A binder for this site has to suit a mixed surface, where oily and aromatic side chains lie among charged and polar ones on helices and loops. Covering oily groups is generally favorable, while taking water away from polar groups has a cost unless they find new partners. The target is a Fur family transcriptional regulator, the peroxide stress response regulator from Bacillota.

Target sequence: MKFSRQREMILNEVINSNAHLTADNIYENLRVENPNLSLGTVYRNLTQLEVHGYIKKLNVPGDPVRYDGNLNEHDHFICEKCGNIIDIDSGLVTLSESFLNDSGMTVSSCSVIFKGVCSECRKKELKIDNSK

Starting binder, a helical miniprotein of 94 residues: SNEERDLQHRKKFLRKLIRLLRRIIKANVSPKVKRAARKVKRLAKRKLRRGDEIPFNVKVYAYILRRSFRKNGGTAKGQEFMVKMARKLIKFLQ

Here is the predicted structure of the unmutated complex.
């Protein structure tokens, strides 16, 4: 992969964010200090970074593609109230040993998506219920 | 020249990486993390002295290592991942 200052800038935005940013999010964040940056440049560089395995795509049904700079294996929690996506350490949900031993299958990868209400939205729901 | 600007950018990057590695070595992290960080530092210093080109993936793994140290450097799992990233840096800085 050839060196590019724009590509390095885009990479750092993905890696340093705790949020799972869309291409539009990345573009809006970076154009503040880089007024000549185009959305097309952002898309092309995100594609190249993902193809080379330096970042990952995260597909959220019904939403634009998001990008994940965390290359350590992990799962995701999606809040159905606010839409926030939270990284979860892998290993909270595992296949049972009896299943692996008895199935005759081999498992090459596993990825879990949890859906529910995040702690912040849960607090807001409890506040609203108490004030009624 | 373009070659002069590229050399200065490489040197600036390598100095930042060496500073990060010094912070990691001084931190309360496992001996395994410290050993890997010291080896990356030796290799980075050699690249800096020689003015060698640096593959883009070295920058990738250095930025990920910095983030891992900042965010998760106090946890055993974070330190295991730091060792993985340091090993990739060792591979591509040789």
């Amino acid at each position: 992969m050839k060196f590019s200052r724009q590509r390095e800038m885009i990479l750092n935005e993905v890696i340093n964010s705790n949020a799972h940013l869309t291409a539009d999010n990345i573009y809006e964040n970076l154009r503040v200090e880089n007024p000549n940056l185009s959305l097309g440049t952002v898309y092309r560089n995100l594609t190249q970074l993902e193809v080379h395995g330096y970042i990952k795509k995260l597909n959220v049904p019904g939403d634009p593609v998001r990008y994940d700079g965390n290359l350590n294996e992990h799962d995701h929690f999606i809040c159905e109230k606010c839409g926030n996506i939270i990284d979860i350490d892998s290993g909270l949900v595992t296949l049972s040993e009896s299943f692996l031993n008895d199935s005759g299958m081999t498992v090459s990868s596993c990825s879990v998506i949890f859906k529910g209400v995040c702690s912040e939205c849960r607090k807001k729901e409890l506040k609203i219920d108490n004030s009624k | 020249s373009n070659e002069e600007r590229d050399l200065q950018h490489r040197k600036k990057f390598l100095r930042k990486l060496i500073r990060l590695l010094r912070r990691i070595i001084k931190a309360n992290v496992s001996p395994k993390v410290k050993r890997a960080a010291r080896k990356v530092k030796r290799l980075a210093k050699r690249k800096l002295r020689r003015g060698d080109e640096i593959p883009f993936n070295v920058k990738v793994y250095a930025y990920i290592l910095r983030r891992s140290f900042r965010k998760n450097g106090g946890t055993a799992k974070g330190q295991e991942f730091m060792v993985k990233m340091a090993r990739k840096l060792i591979k591509f800085l040789q």

All structures and binding outcomes here are computed predictions, untested by experiment. Each round makes one or two substitutions in the binder and compares the variant with the working design, the best one so far.

Round 1. What does K71D, in binder helix 3, do?

Result: Predicted binding stays about level. K71 only grazes target N18, and the aspartate finds no steady partner. Binder Y63 gains contact with target L11 and I15, and binder R67 with target N70, but without clear benefit. The start remains the working design.

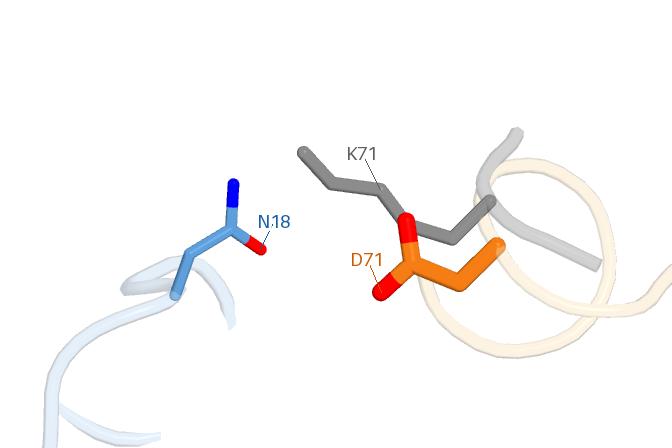
K71D beside target N18, with the old side chain in gray, the new one in orange and the target residue in blue. The close-ups each come from a single predicted structure, whose polar contacts are dashed; the text follows the consensus of the predictions, so the two can differ.

Round 2. How do F56R and Y61L, both in helix 3, fare together?

Result: The pair is predicted to diminish binding and is dropped. F56 nestles among target M1, R7, E8, L11, L49 and Y54, whereas Y61 just brushes target Y54. The variant cannot be placed reliably. A charge in that largely oily pocket is a plausible cause, though the two effects cannot be separated.

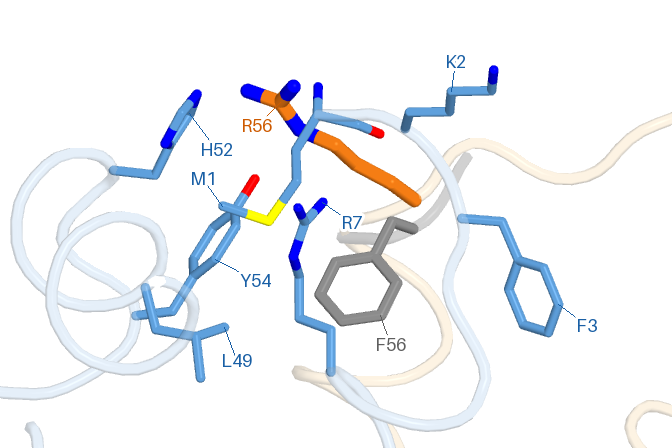
F56R laid onto the earlier design's pose, with target M1, K2, F3, R7, L49, H52 and Y54.

Round 3. What follows from Y63F in helix 3 with K77G in helix 4?

Result: Together they are predicted to diminish binding. Y63 lies against target E8 and N12 and hydrogen-bonds to E8, while K77 skims target D89 and S90. Phenylalanine lacks the bonding hydroxyl and glycine can loosen a helix, so either may contribute. The new contacts are uncertain, and neither substitution is kept.

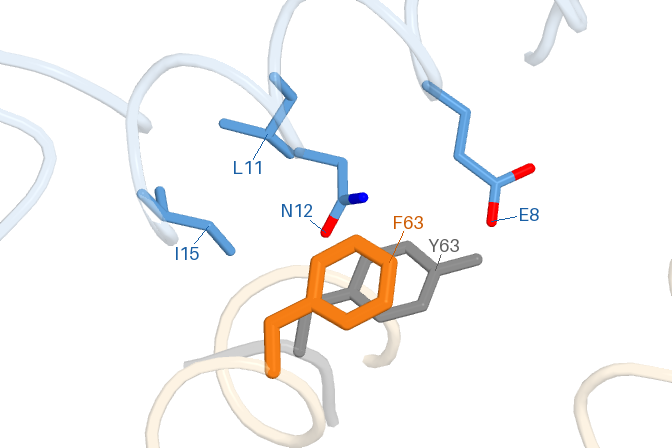
Y63F with target E8, L11, N12 and I15.

Round 4. What happens with F56K and V60W?

Result: This combination is predicted to diminish binding and is set aside. V60, a helical turn from F56, shares target L11 and Y54 with it. No dependable arrangement emerges for the variant. Lysine may bring an unwelcome charge to this patch, tryptophan may crowd it, or both.

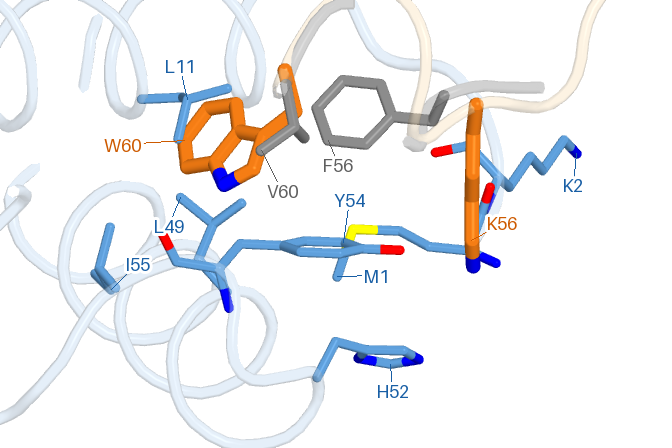
F56K and V60W laid onto the earlier design's pose, with target residues including M1, L11, L49 and Y54.

Round 5. What is the effect of H9W, in helix 1?

Result: Modelled binding hardly moves, so H9 stays. Histidine rests against target R5 and hydrogen-bonds to it. Tryptophan keeps the contact without the bond, and binder Y63 picks up target L11. That hydrogen bond therefore seems dispensable, at least with a larger ring in place.

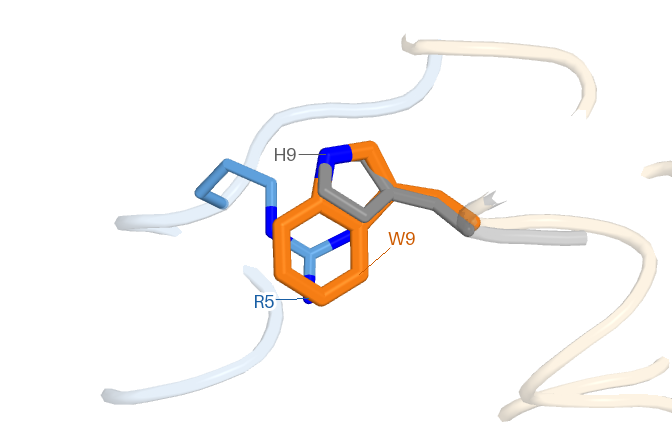
H9W next to target R5.

Round 6. How does K71H compare?

Result: Binding is predicted to be much the same, and the lysine remains. Its contact with target N18 is marginal, which may explain the indifference. The variant's placement is doubtful, so no contacts can be assigned to the histidine.

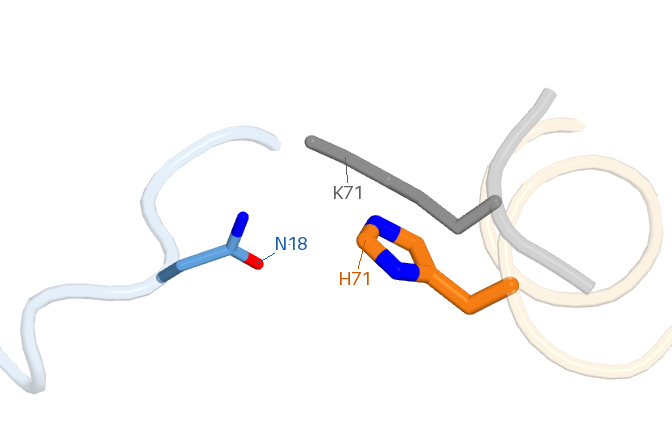
K71H near target N18.

Round 7. What does V60S do?

Result: V60S is predicted to diminish binding and is discarded. Valine fits against target L11 and Y54. Although the variant's geometry is unresolved, a smaller, polar serine would probably cover those side chains less well.

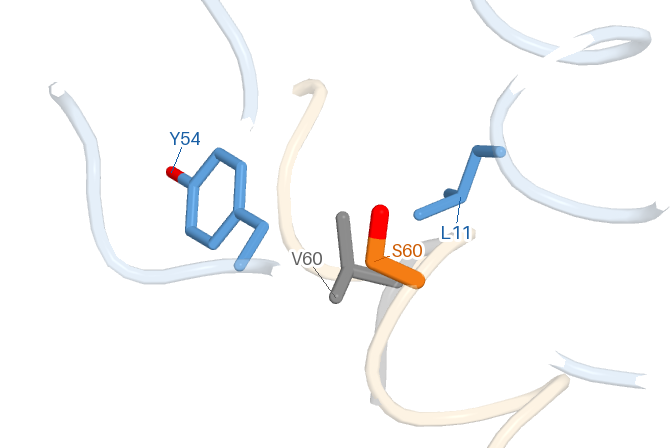
V60S laid onto the earlier design's pose, with target L11 and Y54.

Round 8. What comes of Y63T?

Result: Threonine is predicted to diminish binding, so Y63 is retained. The new interface cannot be modelled with confidence. A short side chain is unlikely to match the tyrosine's reach across target E8 and N12 or its hydrogen bond to E8, which suggests that a hydroxyl alone is insufficient.

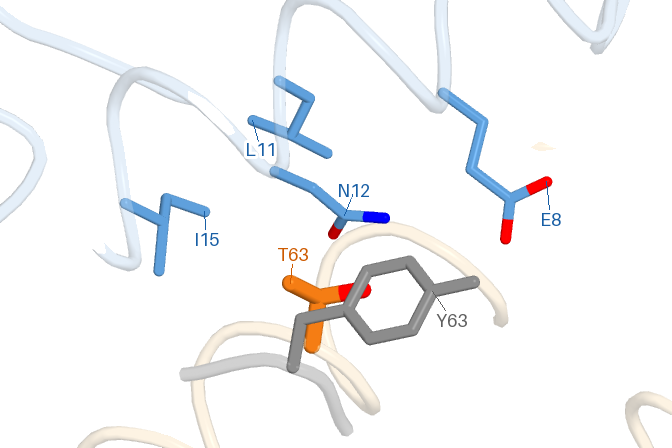
Y63T with target E8, L11, N12 and I15.

Round 9. How does K59Y, in helix 3, fare?

Result: It is predicted to boost binding greatly and enters the working design. Lysine lies along target F3 and E8 and forms a salt bridge with E8. Tyrosine gives up the bridge but keeps both neighbors, and its ring may suit F3 better. Nearby, binder H9 gains contact with target F3 and a hydrogen bond to E8, while binder N57 trades packing against target Y54 for a hydrogen bond.

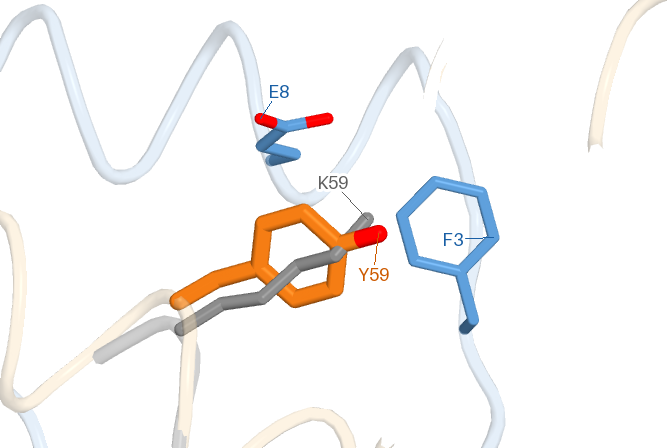
K59Y against target F3 and E8.

Round 10. What is the effect of Y59Q?

Result: Glutamine is predicted to diminish binding sharply, and Y59 stays. The variant has no trustworthy bound arrangement. A flexible polar side chain presumably cannot replace the broad ring that covers target F3 and E8.

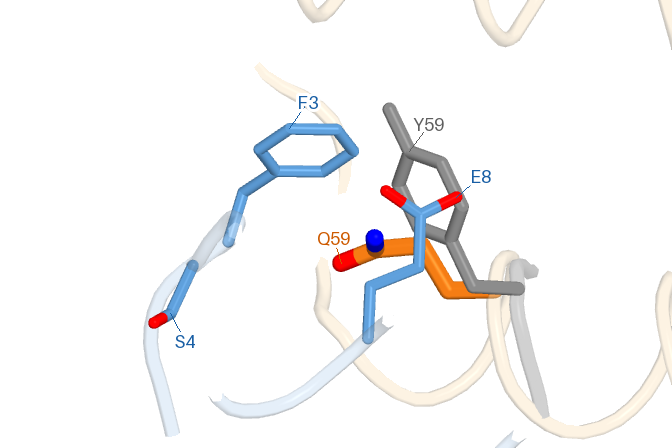
Y59Q with target F3, S4 and E8.

Round 11. What happens with F56G and Y61F?

Result: The pair is predicted to diminish binding severely and is rejected. F56 now touches target F3 as well as its earlier partners, while Y61 still only grazes target Y54. Emptying the pocket is the likelier cause, but the substitutions come together and the new contacts are unclear.

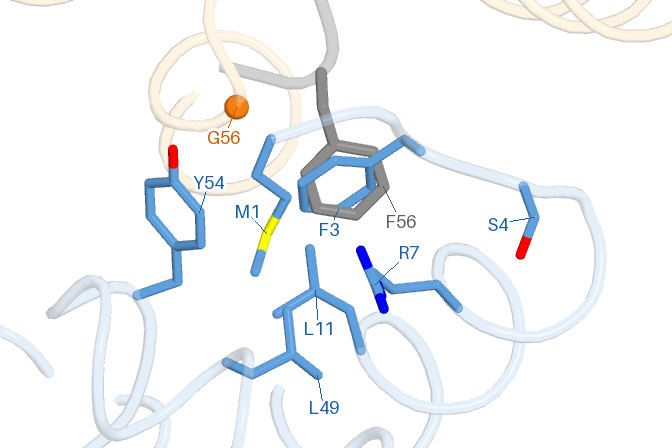
F56G with target M1, F3, S4, R7, L11, L49 and Y54.

Round 12. What does K71D do in the design carrying Y59?

Result: Here it is predicted to boost binding, and it is carried forward. In this background K71 hydrogen-bonds to target N18, which the aspartate scarcely reaches. Binder R70 takes up hydrogen bonds to target N18 and the N16 backbone, and binder R67 bonds to the target S17 backbone, although binder H9 loses target F3. Removing a positive neighbor may help the arginines settle. The same substitution is neutral in round 1, so its value appears to depend on context.

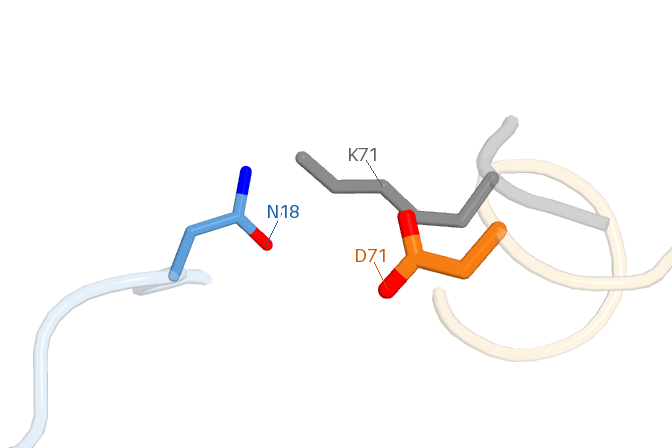
K71D beside target N18.

Round 13. How do Y63E and K77E fare together?

Result: They are predicted to diminish binding greatly, and neither is kept. Y63 now spans target E8, L11, N12 and I15, and K77 lightly touches target N72, E73 and S90. The variant's position is uncertain, but it loses a ring and could put each glutamate near an acidic target residue. Either substitution might be responsible.

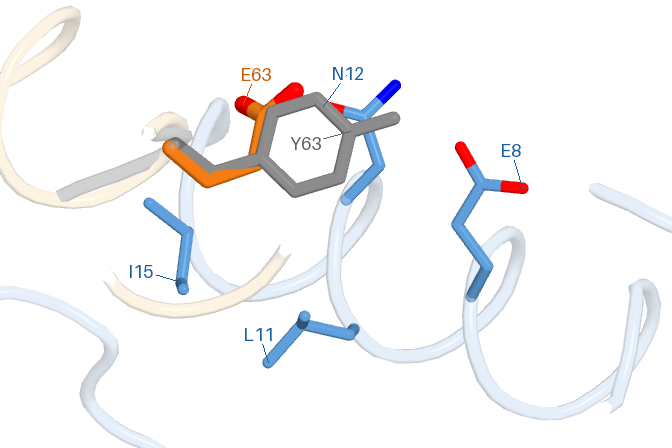
Y63E laid onto the earlier design's pose, with target E8, L11, N12 and I15.

Round 14. What follows from I64S and N72E, both in binder helix 3?

Result: This pair is predicted to boost binding, and both join the working design. I64 leans on target L71, whereas serine only skims target I15 and L71. Binder N72 hardly meets target N72, but the glutamate hydrogen-bonds to it. In helix 1, binder R5 now contacts target R5, and binder D6 touches target F3 and forms a salt bridge with target R5. Binder N57 loses its hydrogen bond to target Y54. Neither substitution can be credited alone.

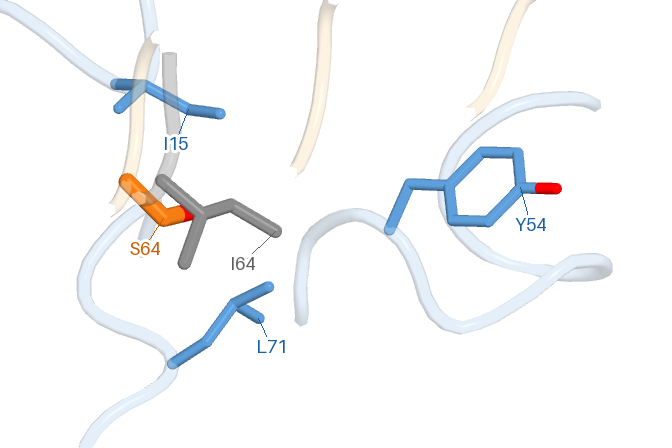
I64S with target I15, Y54 and L71.

Round 15. What comes of F56N?

Result: Asparagine is predicted to diminish binding steeply, so F56 remains. No reliable complex is obtained. This substitution isolates position 56, and a small amide is probably a poor replacement for a ring surrounded by target M1, F3, L11, L49 and Y54.

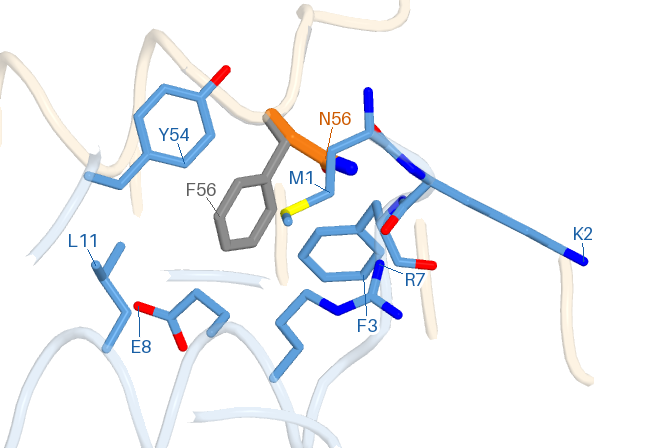
F56N laid onto the earlier design's pose, with target M1, K2, F3, R7, E8, L11 and Y54.

Round 16. How does N57E, in helix 3, compare?

Result: Computed binding is essentially unchanged, and N57 is retained. Asparagine rests on target Y54, while glutamate hydrogen-bonds to it. Binder H9 gains packing against target E8, but binder R5 loses target R5 and binder D6 loses target F3. These exchanges may cancel out.

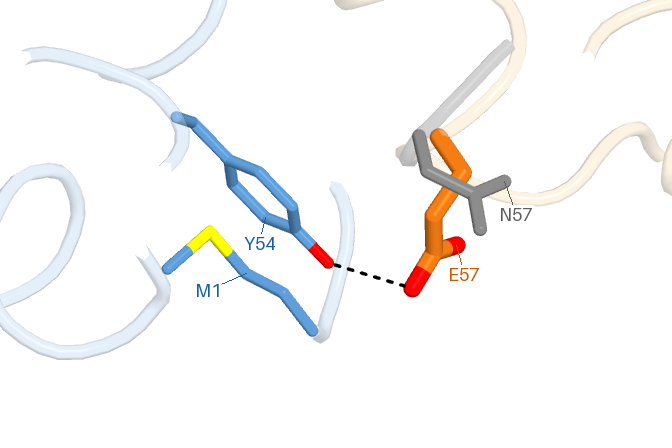
N57E with target M1 and Y54.

Round 17. What does F56D do?

Result: It is predicted to diminish binding greatly and is dropped. Aspartate contacts target M1, K2 and F3 and hydrogen-bonds to the K2 and F3 backbone, but leaves target R7, E8, L11, L49 and Y54. Binder D6 loses target F3 and R5, and binder E72 loses its bond to target N72. The new hydrogen bonds apparently cannot make up for the vacated pocket.

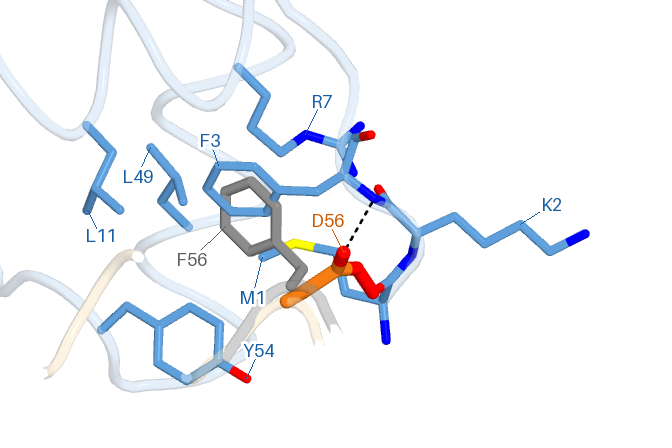
F56D with target M1, K2, F3, R7, L11, L49 and Y54.

Round 18. What is the effect of R5E, in binder helix 1?

Result: Predicted binding holds roughly steady, and the arginine stays. Binder R5 lies against target R5 despite their like charges, and glutamate turns this into a salt bridge. The contacts do not explain why that brings no gain.

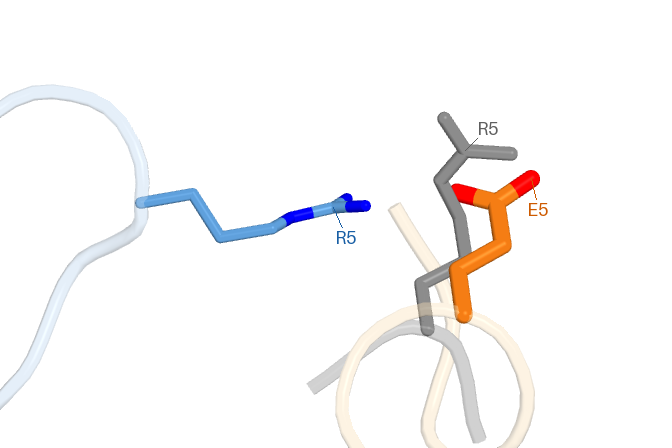
Binder R5E beside target R5.

Round 19. How does Y59F fare?

Result: Little change in binding is predicted, so Y59 is kept. Phenylalanine covers target F3 and E8 just as tyrosine does. Since lysine and glutamine both rank far below tyrosine, the ring seems to matter much more than the hydroxyl.

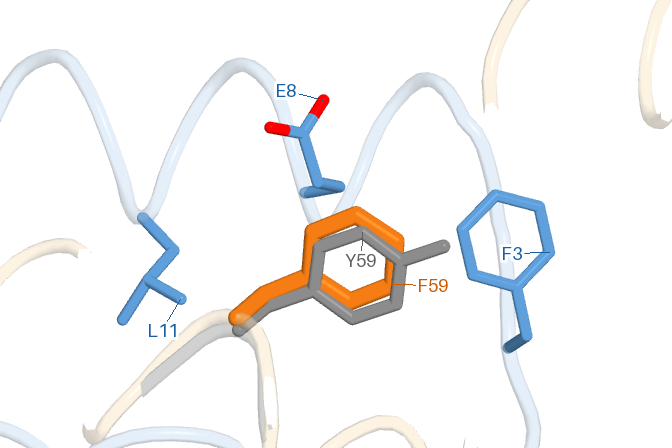
Y59F with target F3, E8 and L11.

The best design overall is the one from round 14, carrying K59Y, I64S, K71D and N72E. Together these are predicted to boost binding greatly over the start, and the interface is modelled with confidence.

Final sequence: SNEERDLQHRKKFLRKLIRLLRRIIKANVSPKVKRAARKVKRLAKRKLRRGDEIPFNVYVYAYSLRRSFRDEGGTAKGQEFMVKMARKLIKFLQ

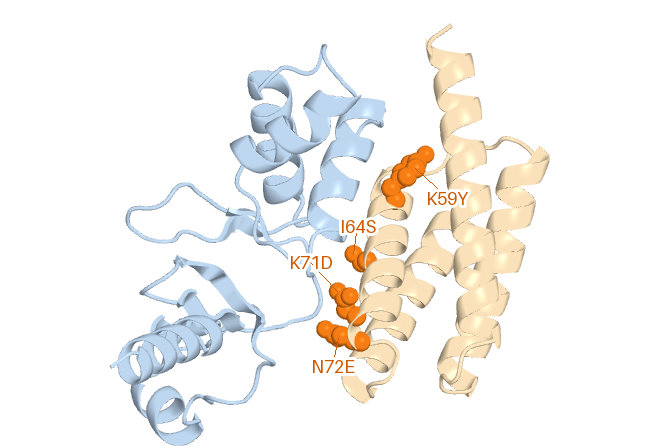
The whole final complex, with the target in pale blue, the binder in pale orange and side chains that differ from the start as orange spheres.

The predictions favor a binder that presents an aromatic, oily face along helix 3. Phenylalanine at 56 fills the pocket lined by target M1, F3, L11, L49 and Y54. Tyrosine or phenylalanine at 59 covers target F3 and E8, and a compact nonpolar valine at 60 meets target L11 and Y54. Tyrosine at 63 spans target L11, N12 and I15 while hydrogen-bonding to E8.

Around this core, the favored design uses polar contacts. Binder R66, R67 and R70 hydrogen-bond along the target stretch from N12 to N18, and binder R67 and K77 form salt bridges with target D87 and D89, respectively. Helix 1 meets target F3, R5 and E8, while binder F81 covers target L71 and N72. In the binder, aspartate at 71 is favored once Y59 is present, and S64 and E72 are supported only as a pair.

The predictions argue against polar or charged side chains at binder position 56, serine at 60, and loss of the ring at 59 or 63. The substitutions tried at 5, 9 and 57 are about neutral, so an added salt bridge or hydrogen bond should not by itself be expected to boost binding.